# Substitutions in a nanobody against an Enterococcus MarR-type protein

The target is an HTH marR-type domain-containing protein from Enterococcus.

Target sequence: MEPVKTNEDNLSENIYQANLVQQEFIETRLKKIGLTSHQARALNYISRYPGVIQKKIANYLGKQDATITNILKTLEKKDYIYREIPKNNERQKNLFLTEKGEESIKQIRLIFQDLEAQLTQELEAEEQLLLKKLLKKIQ

Starting nanobody, numbered sequentially along the chain: QVQLQESGGGLVQPGGSLRLSCAASGSFLSFYDTGWYRQPPGKQREWVATIFDSGRIKYADSVKGRFAISRDNAKNTVYLQMNDLKPEDTAVYYCNAGSSWYSSWGQGTQVTVSS

Predicted complex (target, then binder):
């Protein structure tokens, strides 16, 4: 039986470790502003698609309806979002950001500006562009 | 960080056409879902059209058949071709490029449809 050769420098492991670093950065900073990762992604989606219905958010995030219902109830209770019922469909509730929700989007953006700076501080501009291109090719 | 600059707005008569441009720098638009949004006077911002990173396109019902979104990856630019313009299309038009976590907005370009 041939010995299995372990390569700690393989591409998949390096991508995995880089993802762990950025996930910890994101979660730590979101916690300081009172948001979970799922809440932040939901707020961002509503910011981009005012009037979106819950099902679209659930599909986007790849989560079960019950999970999204809980996320949205919490965001509504904390005054990040509000709902409107269209005149022609009382069962459908369209989701919008409040002013507090809009402010949270600005805070989330600052977290990701800081993340980008931390991720790229050791990279030259040409290396950053190449890395982005190469990662896109494998996905 | 992707930076966005809109252009191509202006004053046009009903039935006319305009082409909006959203030029990006700092990153490739093909990494993002890029969309056009508009804010009519005294109203909330509303979605107009999106071109996804995959190239799939969606439109708001109010603009289907009149507006066409496209992306030129070589120029790192997204366009909105607006035909058969109506007074209700009057708004500041914004470009947005976003991922699952955050998005970037341009400064906006004014479109006014008036006789």
């Amino acid at each position: 039986m041939e010995p299995v050769k372990t390569n700690e420098d393989n591409l998949s492991e390096n991508i995995y470790q880089a993802n762990l670093v950025q996930q910890e950065f994101i979660e730590t900073r979101l916690k300081k502003i009172g948001l979970t990762s799922h809440q932040a992604r939901a707020l961002n989606y509503i910011s981009r698609y005012p009037g979106v219905i819950q099902k679209k958010i659930a599909n986007y995030l790849g989560k079960q309806d019950a999970t999204i219902t809980n996320i949205l109830k919490t965001l509504e209770k904390k005054d990040y979002i509000y709902r409107e019922i269209p005149k022609n469909n009382e069962r459908q509730k369209n989701l919008f950001l409040t002013e507090k929700g809009e402010e949270s989007i600005k805070q989330i953006r600052l977290i990701f500006q800081d993340l980008e700076a931390q991720l790229t501080q050791e990279l030259e501009a040409e290396e950053q562009l190449l890395l982005k291109k190469l990662l896109k090719k494998i996905q | 960080q992707v930076q966005l600059q809109e252009s191509g707005g202006g004053l046009v008569q009903p039935g006319g056409s305009l082409r909006l441009s959203c030029a990006a720098s700092g990153s490739f638009l093909s990494f993002y879902d890029t969309g056009w949004y508009r804010q009519p006077p005294g109203k909330q911002r509303e979605w107009v059209a999106t071109i996804f990173d995959s190239g799939r396109i969606k439109y708001a019902d109010s603009v289907k058949g009149r507006f066409a979104i496209s992306r030129d990856n070589a120029k790192n630019t997204v366009y909105l071709q607006m035909n058969d313009l109506k007074p209700e299309d009057t708004a500041v038009y914004y470009c947005n490029a976003g991922s699952s976590w955050y998005s970037s907005w341009g400064q906006g370009t004014q479109v006014t449809v008036s006789s």

All structures and binding effects described here are computed rather than measured.

## Round 1: S30G, G98Q

S30G with G98Q leaves the binder's predicted hold looser than that of the starting design, which remains the reference. Binder Ser30 in CDR1 has no stable contact, and Gly98 in CDR3 grazes target Arg48. The variant cannot be placed reliably; glutamine may crowd the arginine.

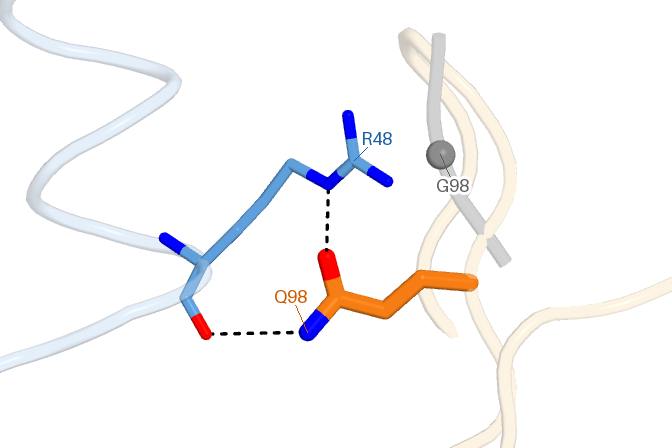
G98Q beside target Arg48, with the old side chain gray, the new one orange and the target residue blue. These views use one predicted model apiece and draw its polar contacts as dashes; the text goes by what most predictions agree on, which may be fewer bonds.

## Round 2: F31S, S100N

Binding is modelled for F31S and S100N, which together hurt it. In the reference, Phe31 rests against target Lys132, and Ser100 forms backbone hydrogen bonds with target Asn44 and Tyr60. Either site may be disturbed, but the variant's position is too uncertain to tell.

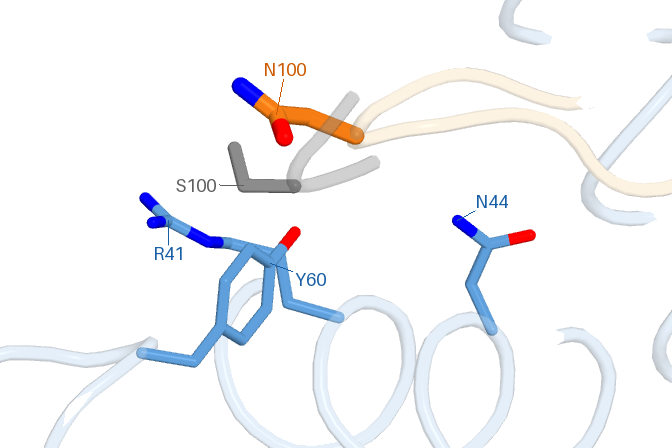
S100N with target Arg41, Asn44 and Tyr60.

## Round 3: S100F, Y102F

S100F with Y102F reads as a loss for predicted binding. A bulky ring replaces Ser100 near target Asn44 and Tyr60, while Tyr102, which lies against target Arg109 and Phe112, loses its hydroxyl. No dependable complex emerges, and the two effects cannot be separated.

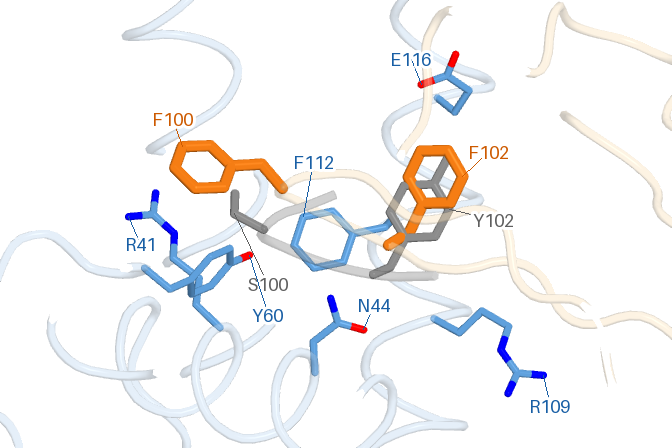
S100F and Y102F with target Arg41, Asn44, Tyr60, Arg109 and Phe112.

## Round 4: D33S, S100L

Relative to the reference, D33S with S100L is predicted to bind worse. Binder Asp33 originally has a backbone hydrogen bond with target Arg48. The new contacts are unresolved, but removing negative charge there, or enlarging residue 100, could be costly.

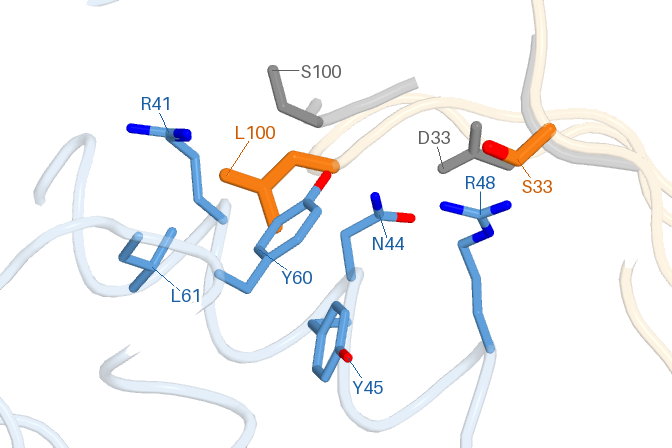
S100L and D33S overlaid on the reference pose, with target Arg41, Asn44, Arg48 and Tyr60.

## Round 5: D53N, G98A, W101Y

With D53N, G98A and W101Y, recognition of the target is expected to improve, and this variant becomes the reference. Tyr101 keeps the tryptophan's contacts with target Ile26, Ser37, Arg41 and Phe112 and adds Leu30 and Ala40, suggesting that the smaller ring fits better among these helical residues. Ala98 settles against target Arg48, and binder Ser103 gains a hydrogen bond to target Asn44.

Asn53 gives up the salt bridge to target Lys136. Hydrogen bonds from binder Asp33 and Asn96 to target Arg48, and from binder Gln44 to target Tyr82, also disappear. Better packing may outweigh these losses, though no substitution is isolated.

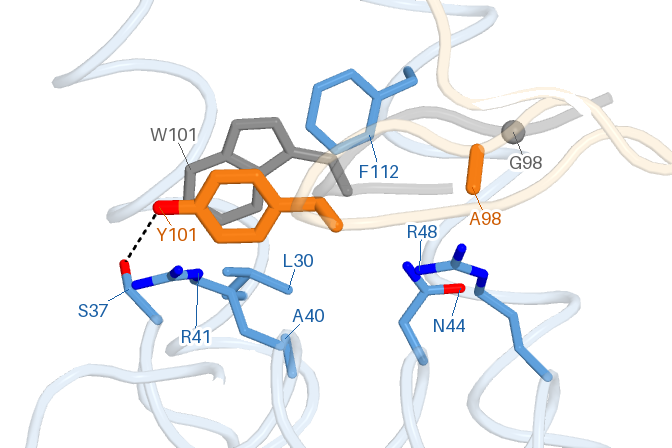
W101Y and G98A with target Leu30, Ser37, Ala40, Arg41, Arg48 and Phe112.

## Round 6: D33E, S99L, Y101W

D33E, S99L and Y101W leave the modelled hold far looser. The set restores the larger ring at 101, lengthens the acid near target Arg48, and puts leucine where Ser99 has a backbone hydrogen bond with target Asn44. Crowding is plausible, but no trustworthy structure confirms it.

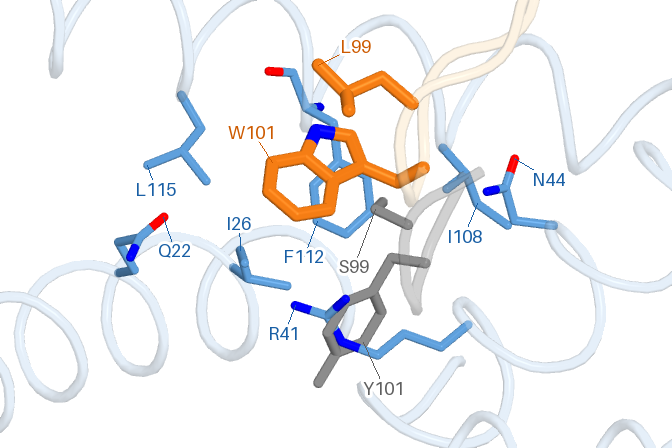
Y101W and S99L with target Ile26, Arg41, Asn44 and Phe112.

## Round 7: G26W, S103Q

Binding is computed for G26W and S103Q, which hurt it severely. Binder Gly26 only brushes target Lys132, whereas Ser103 hydrogen-bonds with target Asn44 and Arg109. The longer glutamine may upset this geometry, although the variant's contacts are unknown and tryptophan could contribute.

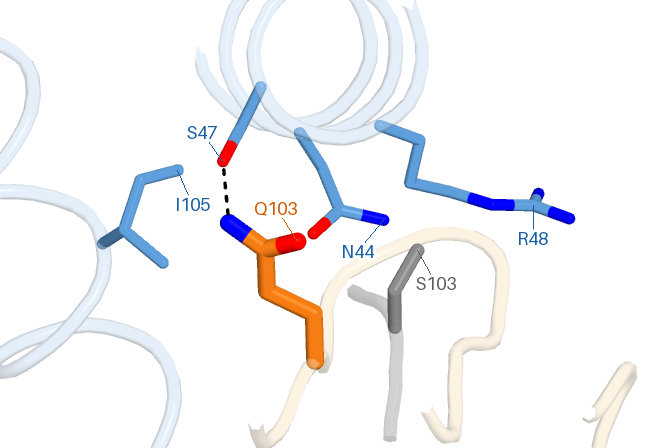
S103Q with target Asn44, Ser47, Arg48 and Ile105.

## Round 8: F31L, Y102F

Compared with the reference, F31L with Y102F is expected to bind worse. Binder Phe31 now leans on target Lys136, and Tyr102 on target Phe112. Both replacements remain hydrophobic, yet the binding mode becomes uncertain, suggesting that ring shape at 31 or the hydroxyl at 102 matters.

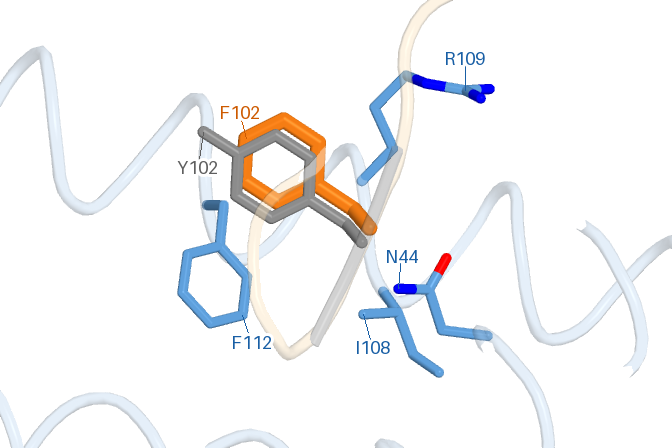
Y102F with target Asn44, Ile108, Arg109 and Phe112.

## Round 9: F28D, S103D

F28D with S103D amounts to a gain for predicted binding, and both are carried forward. Asp103 keeps serine's hydrogen bonding to target Asn44 and adds packing and a salt bridge with target Arg48, a plausible source of the gain. Asp28 abandons phenylalanine's contacts with target Lys132 and Lys133.

Target Arg48 also gains contact with binder Trp105 and a backbone hydrogen bond with Ser99, while easing away from Ala98. Binder Gln44 meets target Pro50, and binder Ser100 loses its backbone bond with target Asn44.

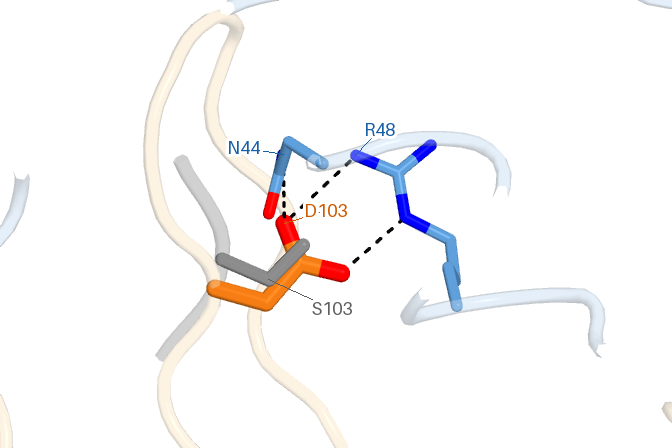
S103D with target Asn44 and Arg48.

## Round 10: S99F, S100N, Y101Q

Following S99F, S100N and Y101Q, the nanobody is predicted to bind much more weakly. In the reference, Tyr101 fills a largely hydrophobic site and hydrogen-bonds to target Ser37. Glutamine probably cannot replace that ring, and Phe99 may disrupt backbone bonds with target Asn44 and Arg48. The new arrangement is undetermined.

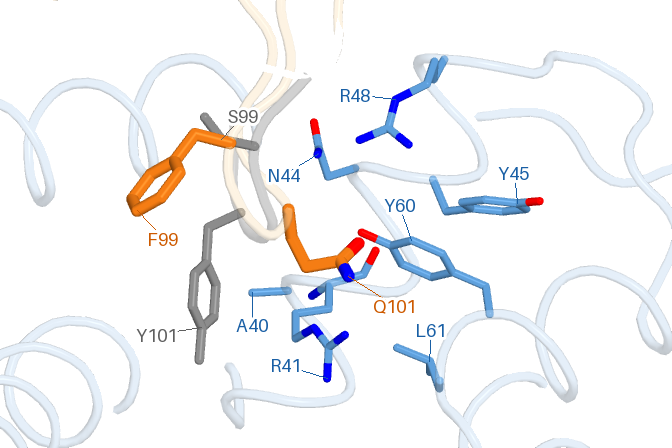
Y101Q and S99F overlaid on the reference pose, with target Ala40, Arg41, Asn44 and Arg48.

## Round 11: S30D, A98I, S100K

S30D, A98I and S100K leave the predicted grip far looser, with no reliable placement. In the reference, Ser30 has a backbone bond with target Lys136, while Ala98 and Ser100 skim target Arg48 and Arg41, respectively. Both CDR3 replacements may be too large, and lysine could add charge repulsion.

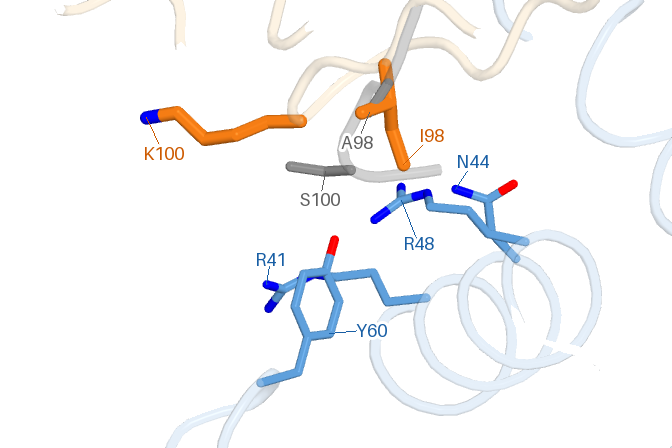
S100K and A98I overlaid on the reference pose, with target Arg41, Asn44, Arg48 and Tyr60.

## Round 12: S99G, S100P

Binding is modelled for S99G and S100P, which help it and enter the reference. Gly99 retains the backbone bonds with target Asn44 and Arg48, and Pro100, like serine, only grazes target Arg41, Asn44 and Tyr60. Binder Asp28 gains a salt bridge to target Lys136 as binder Phe31 withdraws from it, and binder Asp103 loses its backbone bond with target Asn44. Because the substituted positions keep their contacts, the benefit may lie in loop shape: glycine permits tight turns, and proline restricts the backbone.

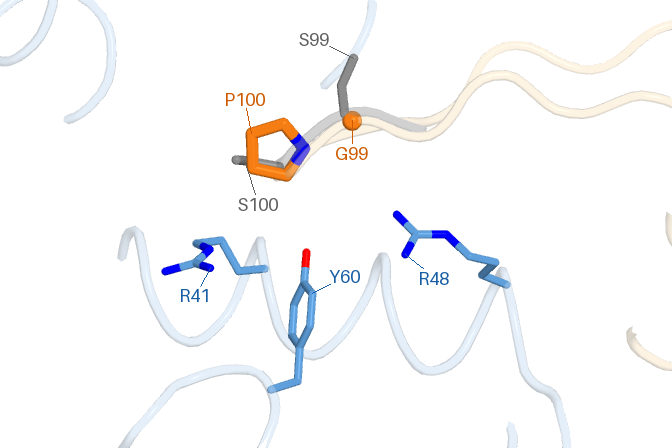
S99G and S100P with target Arg41, Arg48 and Tyr60.

## Round 13: G26D, S30D, F52P

G26D, S30D and F52P register as a gain for computed binding, and all are kept. None of these positions has a stable contact beforehand, and afterward only Asp26 brushes target Lys132. Binder Gln1 gains packing against target Arg109 and a hydrogen bond to its backbone. Local contacts do not explain the result, though added negative charge may complement the target's lysines.

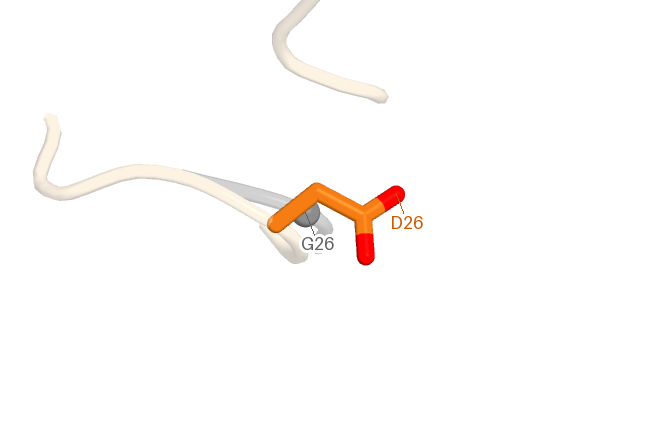
G26D, with no target residue close enough to be drawn.

## Round 14: D28N, Y102R

Relative to the reference, D28N with Y102R is predicted to bind far worse. Asn28 lacks the charge for the salt bridge to target Lys136, and Arg102 puts a cation where tyrosine meets target Arg109 and Phe112. Either could explain why no convincing complex forms.

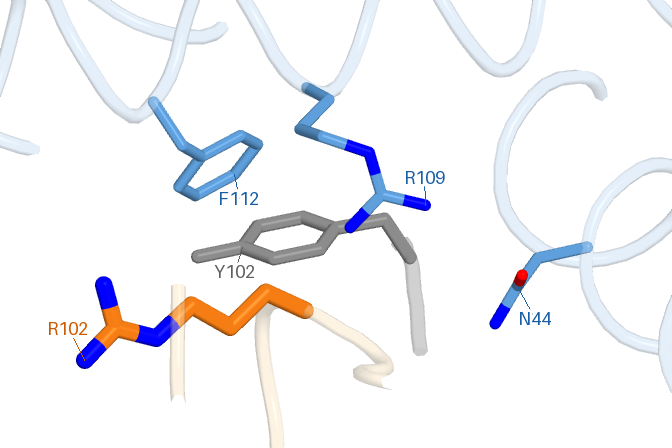
Y102R overlaid on the reference pose, with target Asn44, Arg109 and Phe112.

## Round 15: F31V, Y101F, S104D

Should F31V, Y101F and S104D be made, recognition is expected to deteriorate sharply. Binder Phe31 and Ser104 have little or no contact in the reference, so suspicion falls on the lost Tyr101 hydroxyl and its bond to target Ser37. The variant's uncertain placement leaves this an inference.

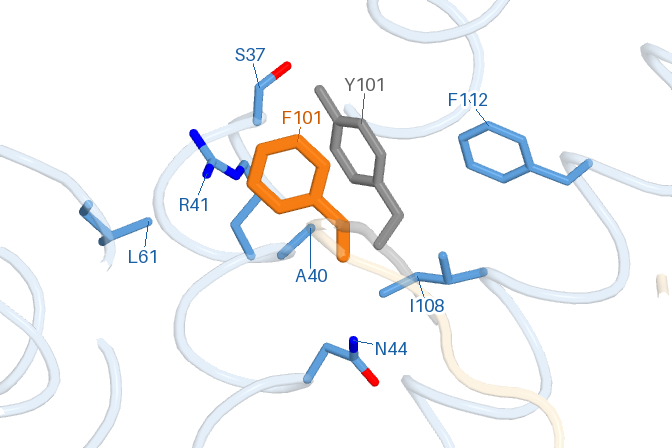
Y101F overlaid on the reference pose, with target Ser37, Ala40, Arg41 and Phe112.

## Round 16: N53S, Y101W, Y102F

Following N53S, Y101W and Y102F, modelled binding is much weaker and the interface is poorly defined. Binder Asn53 has no lasting contact, whereas both tyrosines lie against target Phe112. Their replacement, which removes both hydroxyls and enlarges residue 101, is the likelier cause.

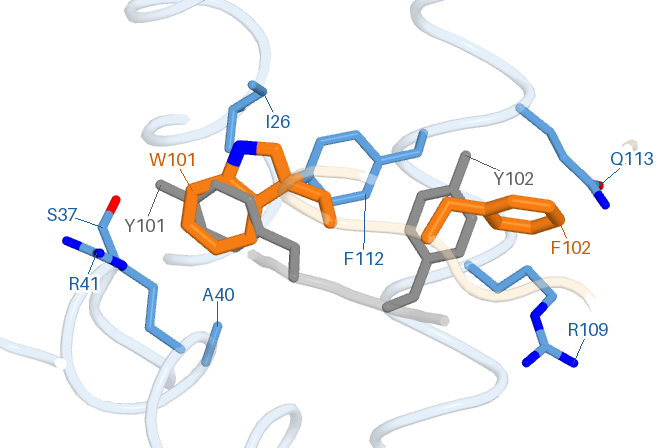
Y101W and Y102F with target Ile26, Ser37, Arg41, Arg109 and Phe112.

## Round 17: D28Y, G99Q

D28Y with G99Q leaves the predicted hold about as it was, and the reference stands. Tyr28 forfeits the salt bridge to target Lys136, while Gln99 preserves the backbone bonds with target Asn44 and Arg48. New contacts may compensate: binder Pro100 engages target Arg41 and Asn44, and binder Tyr101 reaches target Ile26.

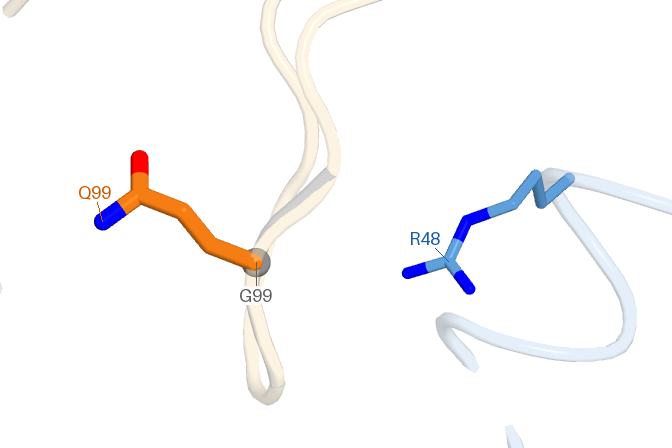
G99Q with target Arg48.

## Round 18: A98E, G99T, D103W

Binding is computed for A98E, G99T and D103W, which hurt it greatly. Tryptophan cannot reproduce Asp103's salt bridge to target Arg48 and may lose the hydrogen bond to target Asn44. Binder Glu98 and Thr99 add bulk nearby, although no reliable model shows their effect.

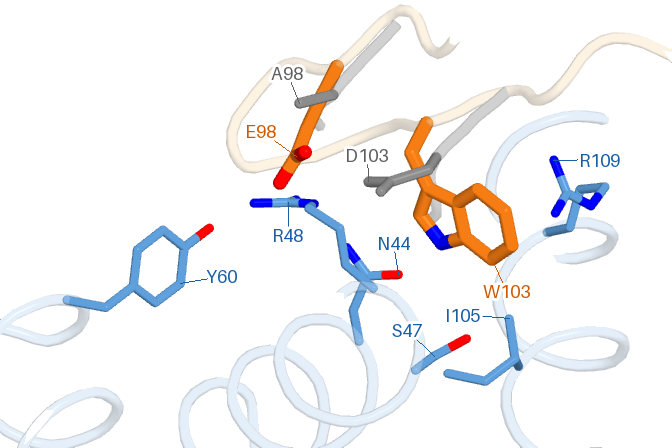
D103W and A98E overlaid on the reference pose, with target Asn44, Ser47, Arg48 and Arg109.

## Final design

The best design comes from round 13 and is predicted to bind far better than the start, with a confidently modelled interface. It carries G26D, F28D, S30D, F52P, D53N, G98A, S99G, S100P, W101Y and S103D.

Final sequence: QVQLQESGGGLVQPGGSLRLSCAASDSDLDFYDTGWYRQPPGKQREWVATIPNSGRIKYADSVKGRFAISRDNAKNTVYLQMNDLKPEDTAVYYCNAAGPYYDSWGQGTQVTVSS

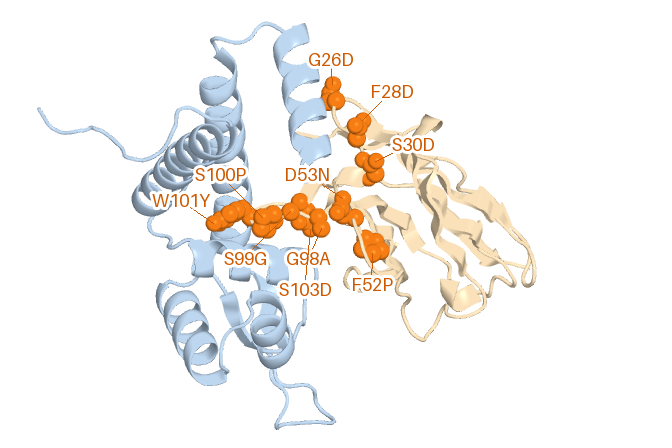
The final complex, with the target pale blue, the binder pale orange and side chains that differ from the start as orange spheres.

## What the predictions favor

Every round combines substitutions, so preferences at single positions are inferred. CDR3 carries the core of the interface. The predictions favor tyrosine at 101, with its ring against target Leu30, Ala40, Arg41 and Phe112 and its hydroxyl at target Ser37. They also favor tyrosine at 102, against target Arg109 and Phe112, and aspartate at 103, linking target Asn44 and Arg48. Compact Ala-Gly-Pro suits positions 98 to 100, although 99 bonds through the backbone and also accommodates glutamine.

Around this core, binder framework residues Gln1, Tyr37, Gln44, Arg45, Trp47 and Trp105 supply contacts, with no alternatives tested. An acidic CDR1 appears to suit target Lys132 and Lys136, though the Asp28 salt bridge seems replaceable.

The predictions disfavor combinations that replace either tyrosine, put larger side chains at 98, 100 or 103, or place leucine, phenylalanine or threonine at 99. They also argue against bringing positive charge near the target's arginines.